The surface this nanobody covers is almost entirely helical. It runs along a helix near the start of the target chain and onto a later helical stretch, mixing greasy side chains with polar and charged ones. The target is subunit IIA of a PTS lactose/cellobiose transporter from Erysipelotrichaceae, and the sequence shown may be just one domain of it.

Target: MNKEECQLIACSVIANAGSAYDCFISAVKEADKGAFEAAENLMKNGDEYLLNAHRAQTDLLNAEMRGEEIPIGILMVHAQDHFMHAMTYKQSAADLIRLYKKMEGVKE

Starting nanobody: QVQLQESGGGLVQPGGSLRLSCAASGDIPSDLIVGWYRQSPGKQRELVATIASNGATYHVYSVKGRFTISRENAKNAWYLQMNSLKPEDTGVYYCHAVSLSRKGSWGQGTQVTVSS

This is the structural model for those sequences.
């Protein structure tokens, strides 16, 4: 795998992680308004983006395990940072939505 | 294999707009990631924007807000809308497609010239 091929994959991870993060942010905003069905749908959409980012990373790992040379650059490190940021915020978003439900008296 | 053909380049004044097209043919994987690259005179080819198979996009900082990558699934086509063009955007623009199941493919390039 060459440098430009790895760049496209890293940018795909960044793009998907960013979209996931935007979904989770929006989900919390909808829950703040009491729109819990909309919040749940946004959490599901965010999970789909996060899954796509994770699949790309898993496929790179499998290629490396098969003996492929995977050029690692700063862009790939940056992509991993974006992925972990979105993963971490997902948990916080889920907790915030749970708190908003408790404030509205919605049983979990 | 995927074959790629770019079009839409040309000569444009600073501040103008162009829309580049990339058409794919052949055996097109469903997991294709597409990017636009450019090569300015005397410089290395550099990434401009990427669109993942699910439509998620990434734009490099120097073009964010001015350029927009997009796709039309029914036509196996990708686009780069370039607005507010600057002389620094002059170069040959290449479409690049990558799949994790296949080797990447490049188009032949289309010339963009931004000059007063």
């Amino acid at each position: 795998m060459n440098k430009e091929e790895c760049q496209l994959i890293a940018c795909s991870v960044i793009a998907n992680a960013g979209s996931a993060y935007d979904c989770f942010i929006s989900a919390v905003k909808e829950a703040d308004k009491g729109a819990f069905e909309a919040a749940e749908n946004l959490m599901k959409n965010g999970d789909e983006y996060l899954l796509n980012a994770h699949r790309a990373q898993t496929d790179l790992l499998n290629a490396e395990m098969r003996g492929e040379e995977i050029p690692i650059g700063i862009l790939m490190v940056h992509a991993q940072d974006h992925f972990m940021h979105a993963m971490t915020y997902k948990q916080s978003a889920a907790d915030l939505i749970r708190l908003y439900k408790k404030m509205e008296g919605v049983k979990e | 294999q995927v074959q790629l053909q770019e079009s839409g380049g040309g000569l444009v004044q600073p501040g103008g707009s162009l829309r580049l097209s990339c058409a794919a043919s052949g055996d097109i994987p469903s997991d294709l990631i597409v990017g636009w690259y450019r090569q300015s005179p005397g410089k290395q080819r550099e990434l401009v924007a990427t669109i993942a198979s699910n439509g998620a996009t990434y734009h490099v900082y120097s073009v964010k807000g001015r350029f927009t990558i997009s796709r039309e699934n029914a036509k196996n086509a990708w686009y780069l809308q370039m607005n507010s063009l600057k002389p620094e955007d002059t170069g040959v623009y290449y479409c690049h497609a990558v799949s994790l199941s296949r080797k990447g493919s490049w188009g032949q390039g289309t010339q963009v010239t931004v000059s007063s």

Every structure and binding effect here is a prediction, not a measurement, and may be mistaken. Residues are numbered sequentially along each chain, not by an antibody scheme. At each step a script makes one or two replacements in the nanobody, and the variant is compared with the parent sequence, meaning the best design so far.

Q: Step 1 is G35L. This CDR1 glycine only grazes the target's L8. What does a leucine do there?

A: It is predicted to be very harmful, and the model cannot settle on a bound arrangement. Glycine has no side chain, so the space it leaves may be needed for the target helix to sit close. The starting design remains the parent sequence.

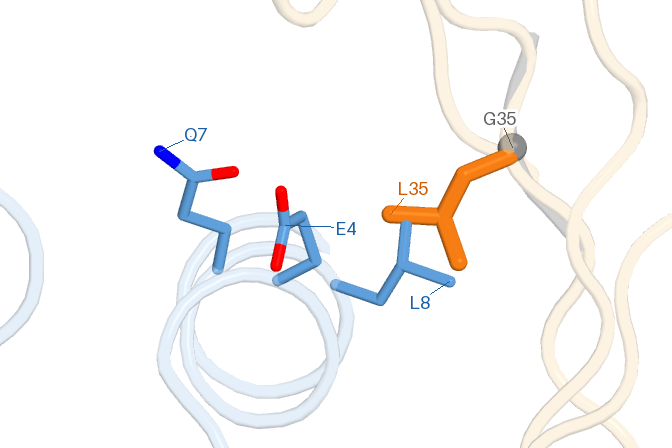
G35L overlaid on the parent's pose near target E4, Q7 and L8, with the old residue gray, the new one orange and the target's residues blue. Throughout, dashed lines are the polar contacts of just the one model drawn; only those that persist from model to model count as bonds in the text.

Q: Step 2 combines I33L and A52K. In CDR1, I33 rests against the target's L8, I9 and S12, while A52 in CDR2 touches S12. How does the pair fare?

A: It underperforms badly in silico, yields no reliable complex and is dropped. Leucine branches differently from isoleucine, and lysine puts a long, charged chain where a methyl group sat. Either could be responsible.

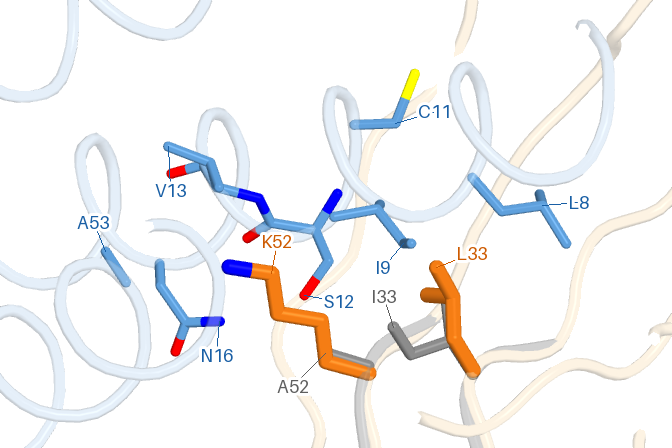
I33L and A52K overlaid on the parent's pose, with target L8, I9, S12 and N16.

Q: Step 3 tries V98D in CDR3, where the valine lies against target E5, L8 and I9. What happens with an aspartate?

A: The replacement is expected to reduce affinity sharply, and the docking becomes uncertain. A carboxylate is probably a poor partner for hydrophobic L8 and I9, and E5 would repel it. The valine stays.

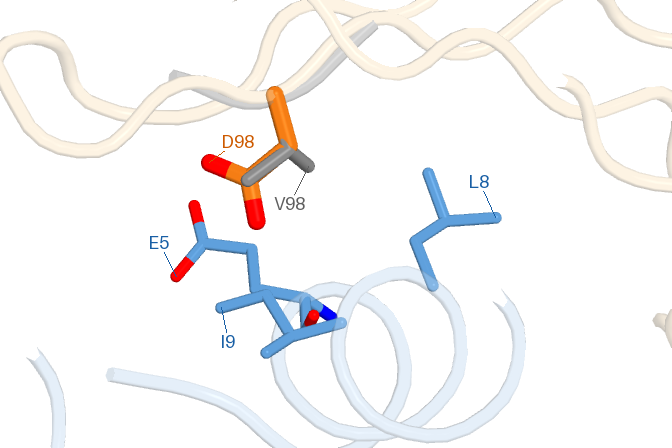
V98D overlaid on the parent's pose beside target E5, L8 and I9.

Q: In step 4 the replacement is G104Y. This CDR3 glycine hydrogen-bonds through its backbone to the target's E5. How does tyrosine compare?

A: It is inferior by the score and is not kept. The tyrosine leans on E5, but the backbone bond is gone, and the nanobody's R102 now sits near the target's similarly charged R66. The loop may be shifting to make room for the ring.

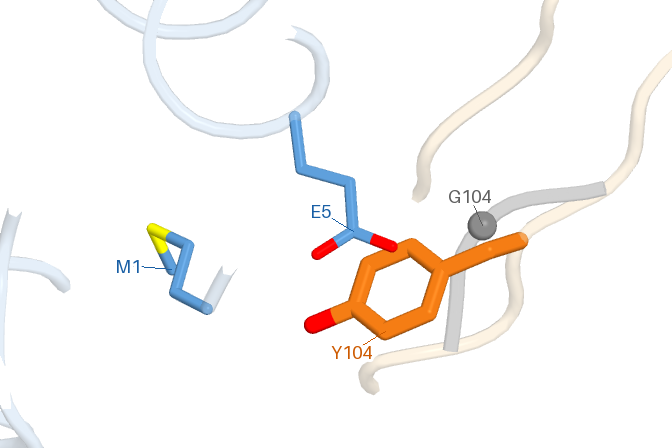
G104Y with target M1 and E5.

Q: Step 5 is I33F, on its own. What does an aromatic ring do in place of the isoleucine that meets target L8, I9 and S12?

A: The variant falls far behind the parent sequence in silico, with no trustworthy binding geometry. Phenylalanine is hydrophobic too, so the likely problem is fitting a broad, rigid ring into this spot.

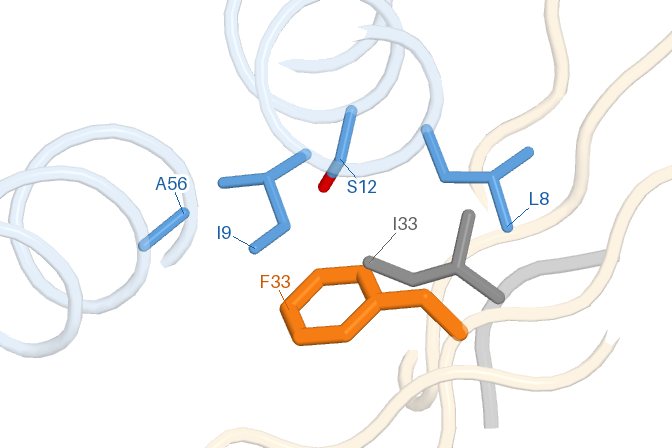
I33F among target L8, I9, S12 and A56.

Q: Step 6 makes G35F. How does phenylalanine fare in place of the glycine that brushes the target's L8?

A: A large loss of affinity is expected, and the model again fails to place the nanobody with confidence. Together with G35L, this suggests there is little room here. The glycine stays.

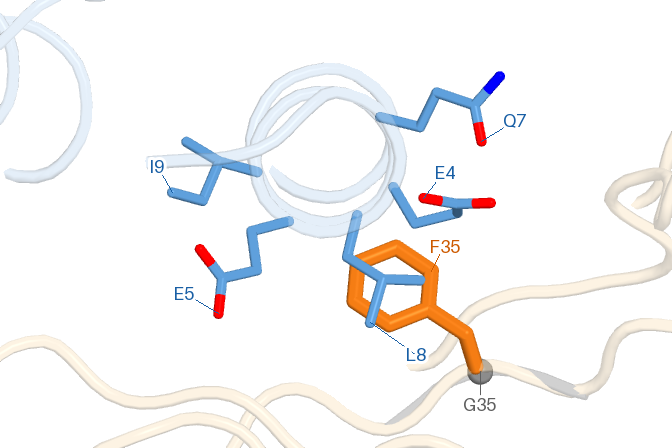
G35F overlaid on the parent's pose, with target E4, E5, Q7, L8 and I9.

Q: Step 7 tests I33K. What follows when a flexible, charged side chain replaces the isoleucine next to target L8, I9 and S12?

A: It is predicted to be harmful, though less so than phenylalanine. Lysine keeps touching I9 and S12 but lets go of L8. The nanobody's L47 also loses target C11, and its V98 loses I9. Isoleucine's compact hydrocarbon shape seems to fit best, and it is retained.

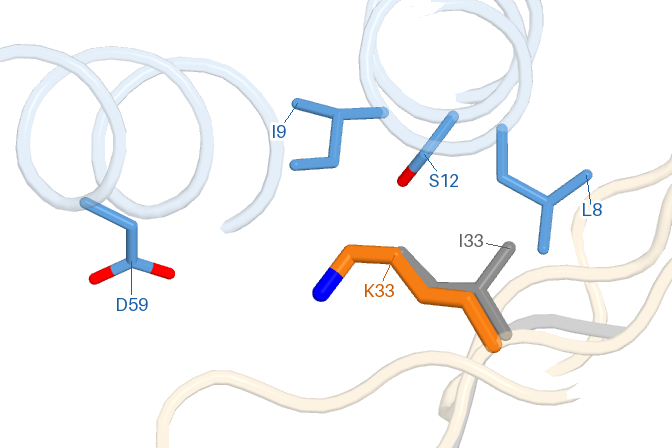
I33K with target L8, I9, S12 and D59.

Q: Step 8 pairs G35Y with N54P. G35 has only a faint contact with target L8, while N54 in CDR2 hydrogen-bonds to N16 and touches N52. What is the result?

A: The pair is far inferior by the score, gives no dependable complex and is discarded. Crowding at position 35 could be enough, although proline also removes a hydrogen-bonding side chain and constrains the loop.

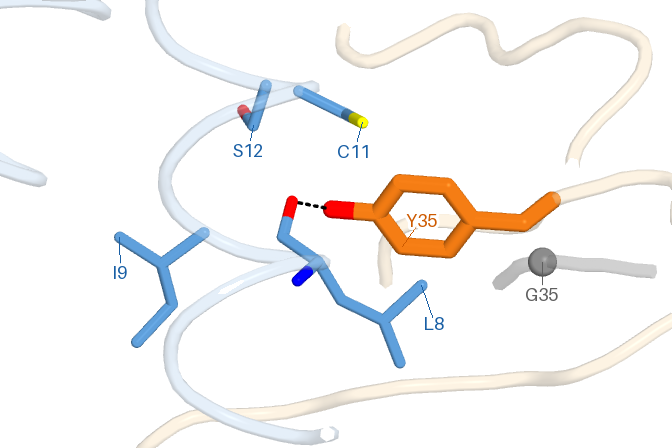
G35Y near target L8, I9, C11 and S12.

Q: Step 9 brings G35Q and Y58L. The glycine skims the target's L8, and Y58 in CDR2 covers C11 and I14. How do these two do together?

A: They underperform by a wide margin in silico, leaving the binding mode unresolved. A polar side chain at 35 may be just as cramped as a greasy one, but the loss of the ring at 58 clouds the comparison. Neither is kept.

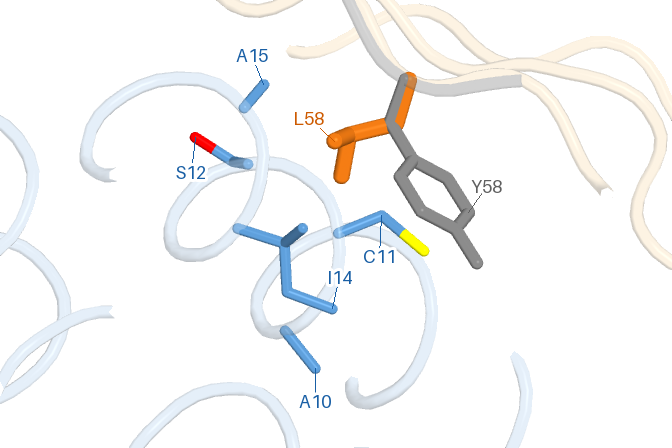
Y58L overlaid on the parent's pose beside target C11, S12, I14 and A15.

Q: Step 10 is A56V. This CDR2 alanine touches target A15 and N16. Does a slightly larger side chain matter?

A: It is predicted to be harmless, with no clear gain. Valine keeps those contacts and reaches the target's Y49, while the nanobody's L47 and V98 slip off C11 and I9 respectively. The gain and losses may cancel, and the parent sequence is unchanged.

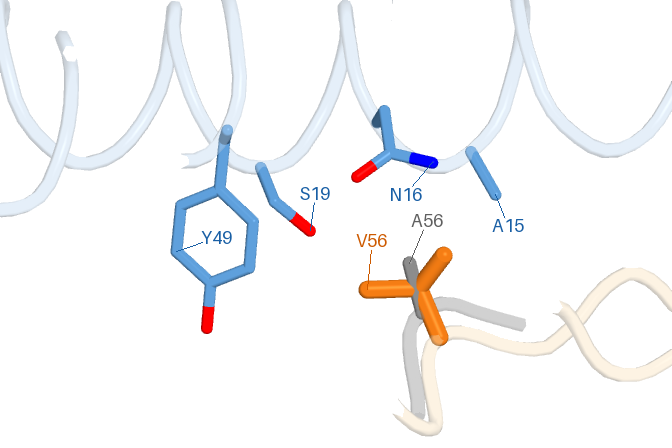
A56V with target A15, N16, S19 and Y49.

Q: Step 11 joins A52T and V98L. A52 sits against the target's S12, and V98 against E5, L8 and I9. What do these replacements do?

A: The pair outperforms the parent sequence in silico, and both are carried forward. T52 still touches S12, and L98 keeps E5 and I9 but not L8. The nanobody's Y37 loses its hydrogen bond to Q7 and its contact with L8, and G104 loses its bond to E5. These contacts do not explain the gain, and neither replacement can be credited alone.

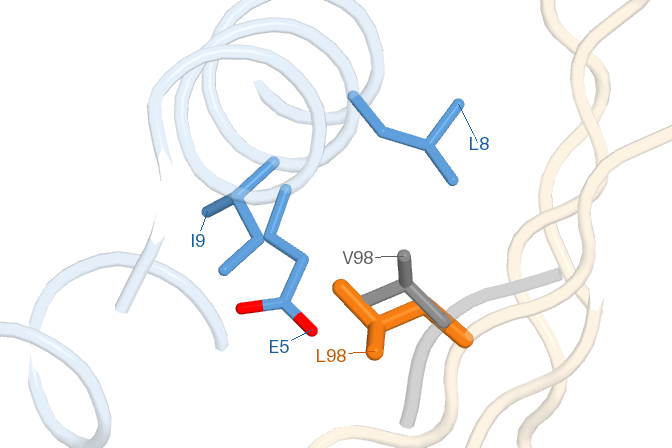
V98L beside target E5, L8 and I9.

Q: Step 12 tries L100Y. In the new parent sequence, this CDR3 leucine lies against target R55 and A56. How does tyrosine fare?

A: The two are about level by the score, so leucine stays. Tyrosine touches A56 but not R55. The position seems to have room for a ring without rewarding it.

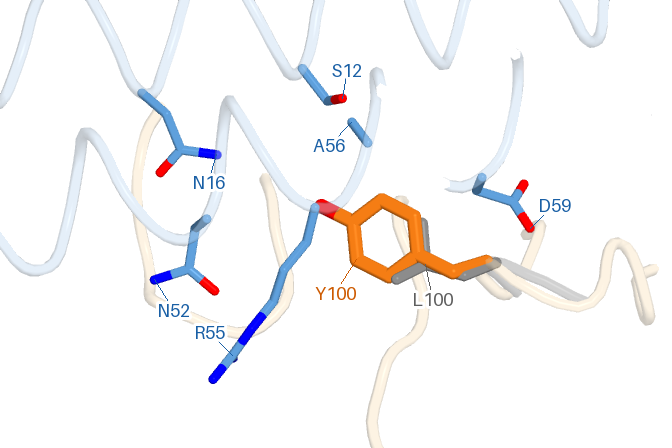
L100Y with target N52, R55, A56 and D59.

Q: Step 13 makes Y58W. The tyrosine currently covers the target's C11, I14 and A15. What changes with tryptophan?

A: It is expected to enhance affinity, and it joins the parent sequence. Tryptophan meets the same residues, and the nanobody's L47 gains a contact with target L8. The wider ring probably covers this nonpolar patch more fully.

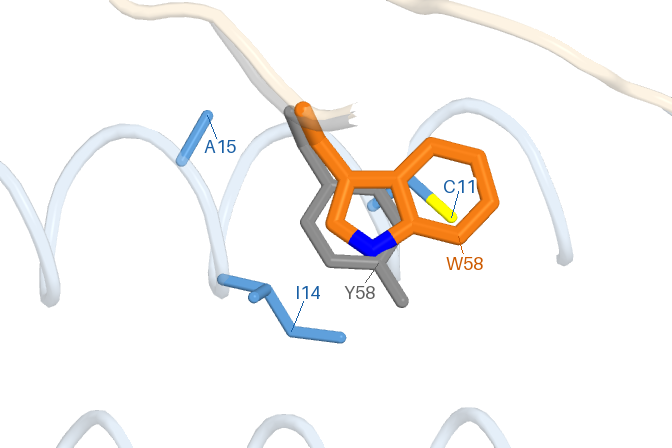
Y58W against target C11, I14 and A15.

Q: Step 14 combines W58L and R102M. W58 lies over target C11, I14 and A15, while R102 in CDR3 touches M1 and forms a salt bridge with E68. What comes of it?

A: The variant underperforms in silico and is set aside. L58 no longer reaches A15, and M102 finds no lasting partner. Elsewhere, the nanobody's L47 loses L8, its L100 trades A56 for D59, and G104 regains its bond to E5. The smaller cover and the missing salt bridge could each contribute.

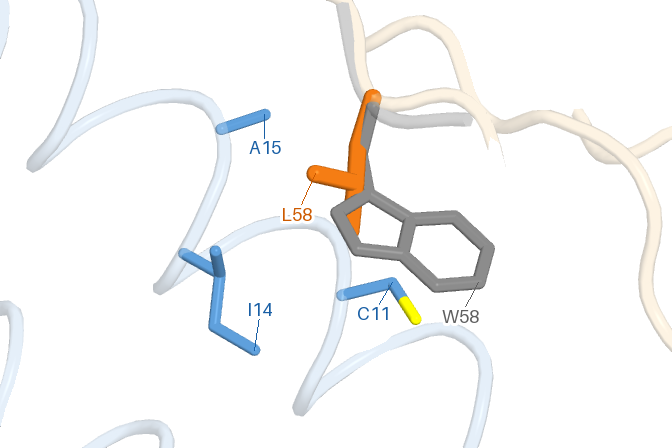
W58L with target C11, I14 and A15.

Q: Step 15 is N54L. The asparagine hydrogen-bonds to the target's N16 and touches N52. What does a nonpolar residue of similar size do?

A: It is predicted to be helpful and is carried forward. Leucine nestles against target E48, Y49 and N52, while the nanobody's T52 now touches N16 and hydrogen-bonds to it. The benefit plausibly comes from adding packing against the later helix while N16 still has a polar partner.

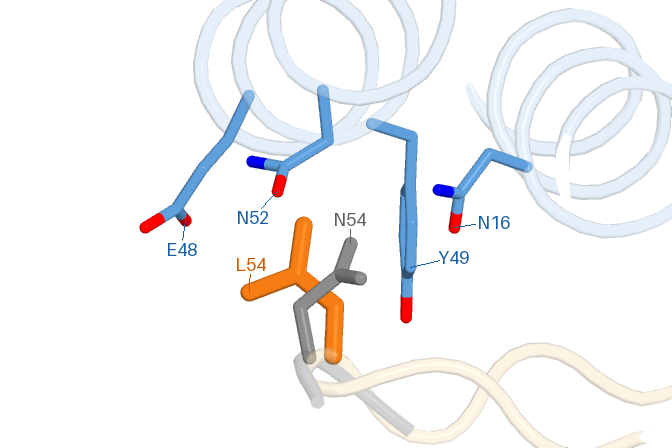
N54L among target N16, E48, Y49 and N52.

Q: Step 16 pairs L54F with L100Q. L54 contacts target E48, Y49 and N52, and L100 contacts A56. How does the variant compare?

A: It is inferior by the score, so both leucines stay. F54 has the same neighbors as before, Q100 hydrogen-bonds to target D59 instead of touching A56, and the nanobody's R102 picks up I9. The contacts offer no clear cause, and the blame cannot be divided.

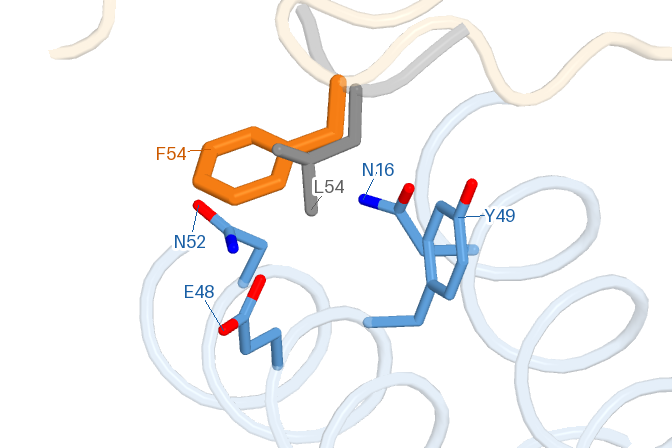
L54F with target N16, E48, Y49 and N52.

Q: Step 17 applies G35L to the current parent sequence, where the glycine still just skims target L8. What happens in this setting?

A: Once again it is expected to reduce affinity greatly, with no convincing complex, and it is dropped. The apparent shortage of room persists despite the changes in CDR2 and CDR3.

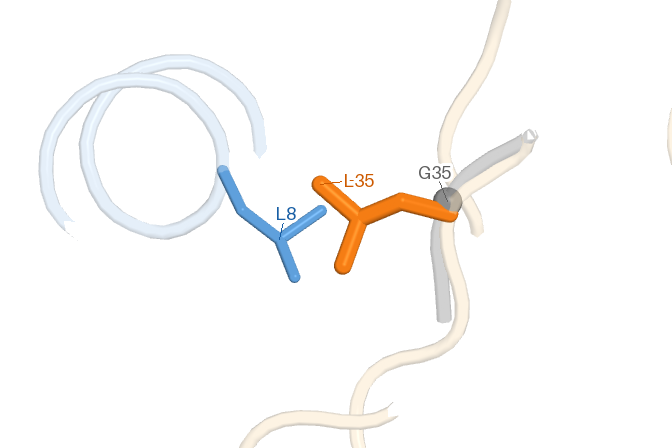
G35L overlaid on the parent's pose next to target L8.

Q: Step 18 tries L100F. What does phenylalanine do in place of the leucine touching the target's A56?

A: It is predicted to be harmless but no real help. The ring touches R55 as well as A56, yet as with tyrosine, the extra bulk seems to buy little. Leucine is retained.

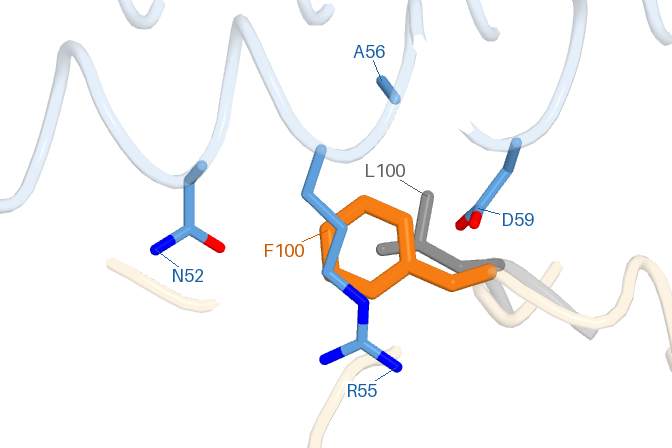
L100F with target N52, R55, A56 and D59.

Q: Step 19 combines A56W and L98R. The nanobody's A56 touches target A15, N16 and Y49, and its L98 touches E5 and I9. How do they fare?

A: The pair is predicted to be severely harmful, and no credible complex emerges. Tryptophan may overfill a site that accepts valine, or arginine may sit poorly against I9 despite the nearby acidic E5. Neither is kept.

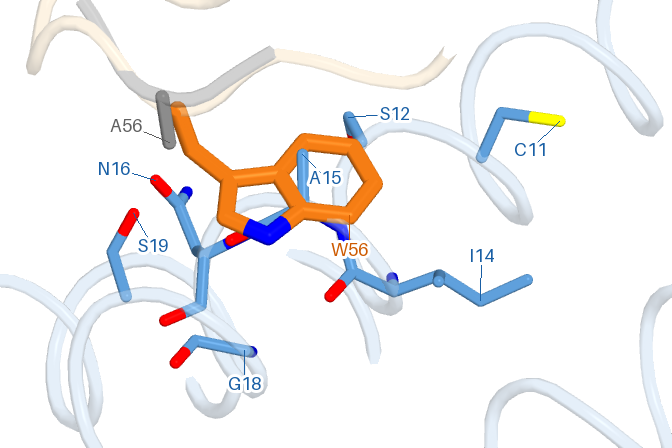
A56W overlaid on the parent's pose near target S12, A15, N16 and S19.

The best design overall is the one from step 15, carrying A52T, N54L, Y58W and V98L. It far outperforms the starting nanobody in silico, and its interface is modelled with confidence.

Final nanobody: QVQLQESGGGLVQPGGSLRLSCAASGDIPSDLIVGWYRQSPGKQRELVATITSLGATWHVYSVKGRFTISRENAKNAWYLQMNSLKPEDTGVYYCHALSLSRKGSWGQGTQVTVSS

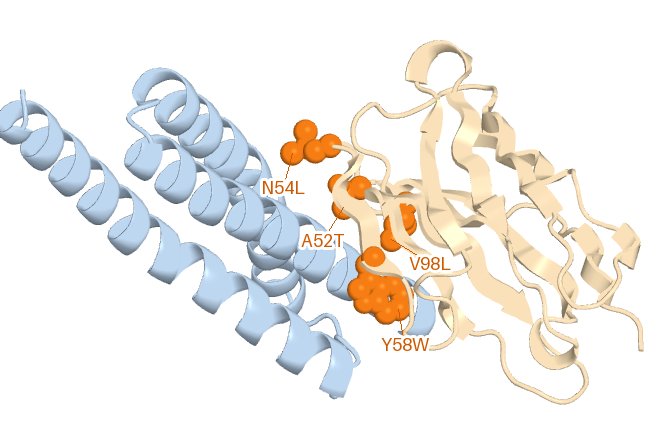
The whole final complex, with the target pale blue, the nanobody pale orange and the side chains that differ from the start as orange spheres.

For this target, the predictions favor close, mostly nonpolar cover of the first helix. The nanobody's I33, L47, T50 and H96 gather around target L8, leucine at 98 meets E5 and I9, and tryptophan at 58 covers C11 and I14. In CDR2, they favor leucine at 54 against E48, Y49 and N52, threonine at 52 as a hydrogen-bond partner for N16, and a small residue at 56.

Polar contacts frame this core in the model. The nanobody's Y37 bonds to the backbone of target E4, R45 forms a salt bridge with E4, and R102 pairs with E68, although none of these is tested alone. Position 100 accepts leucine or an aromatic ring about equally.

Above all, the predictions favor leaving glycine at 35, where every variant tried fares far worse. They also argue against a ring or lysine at 33, an acid at 98 and tyrosine at 104.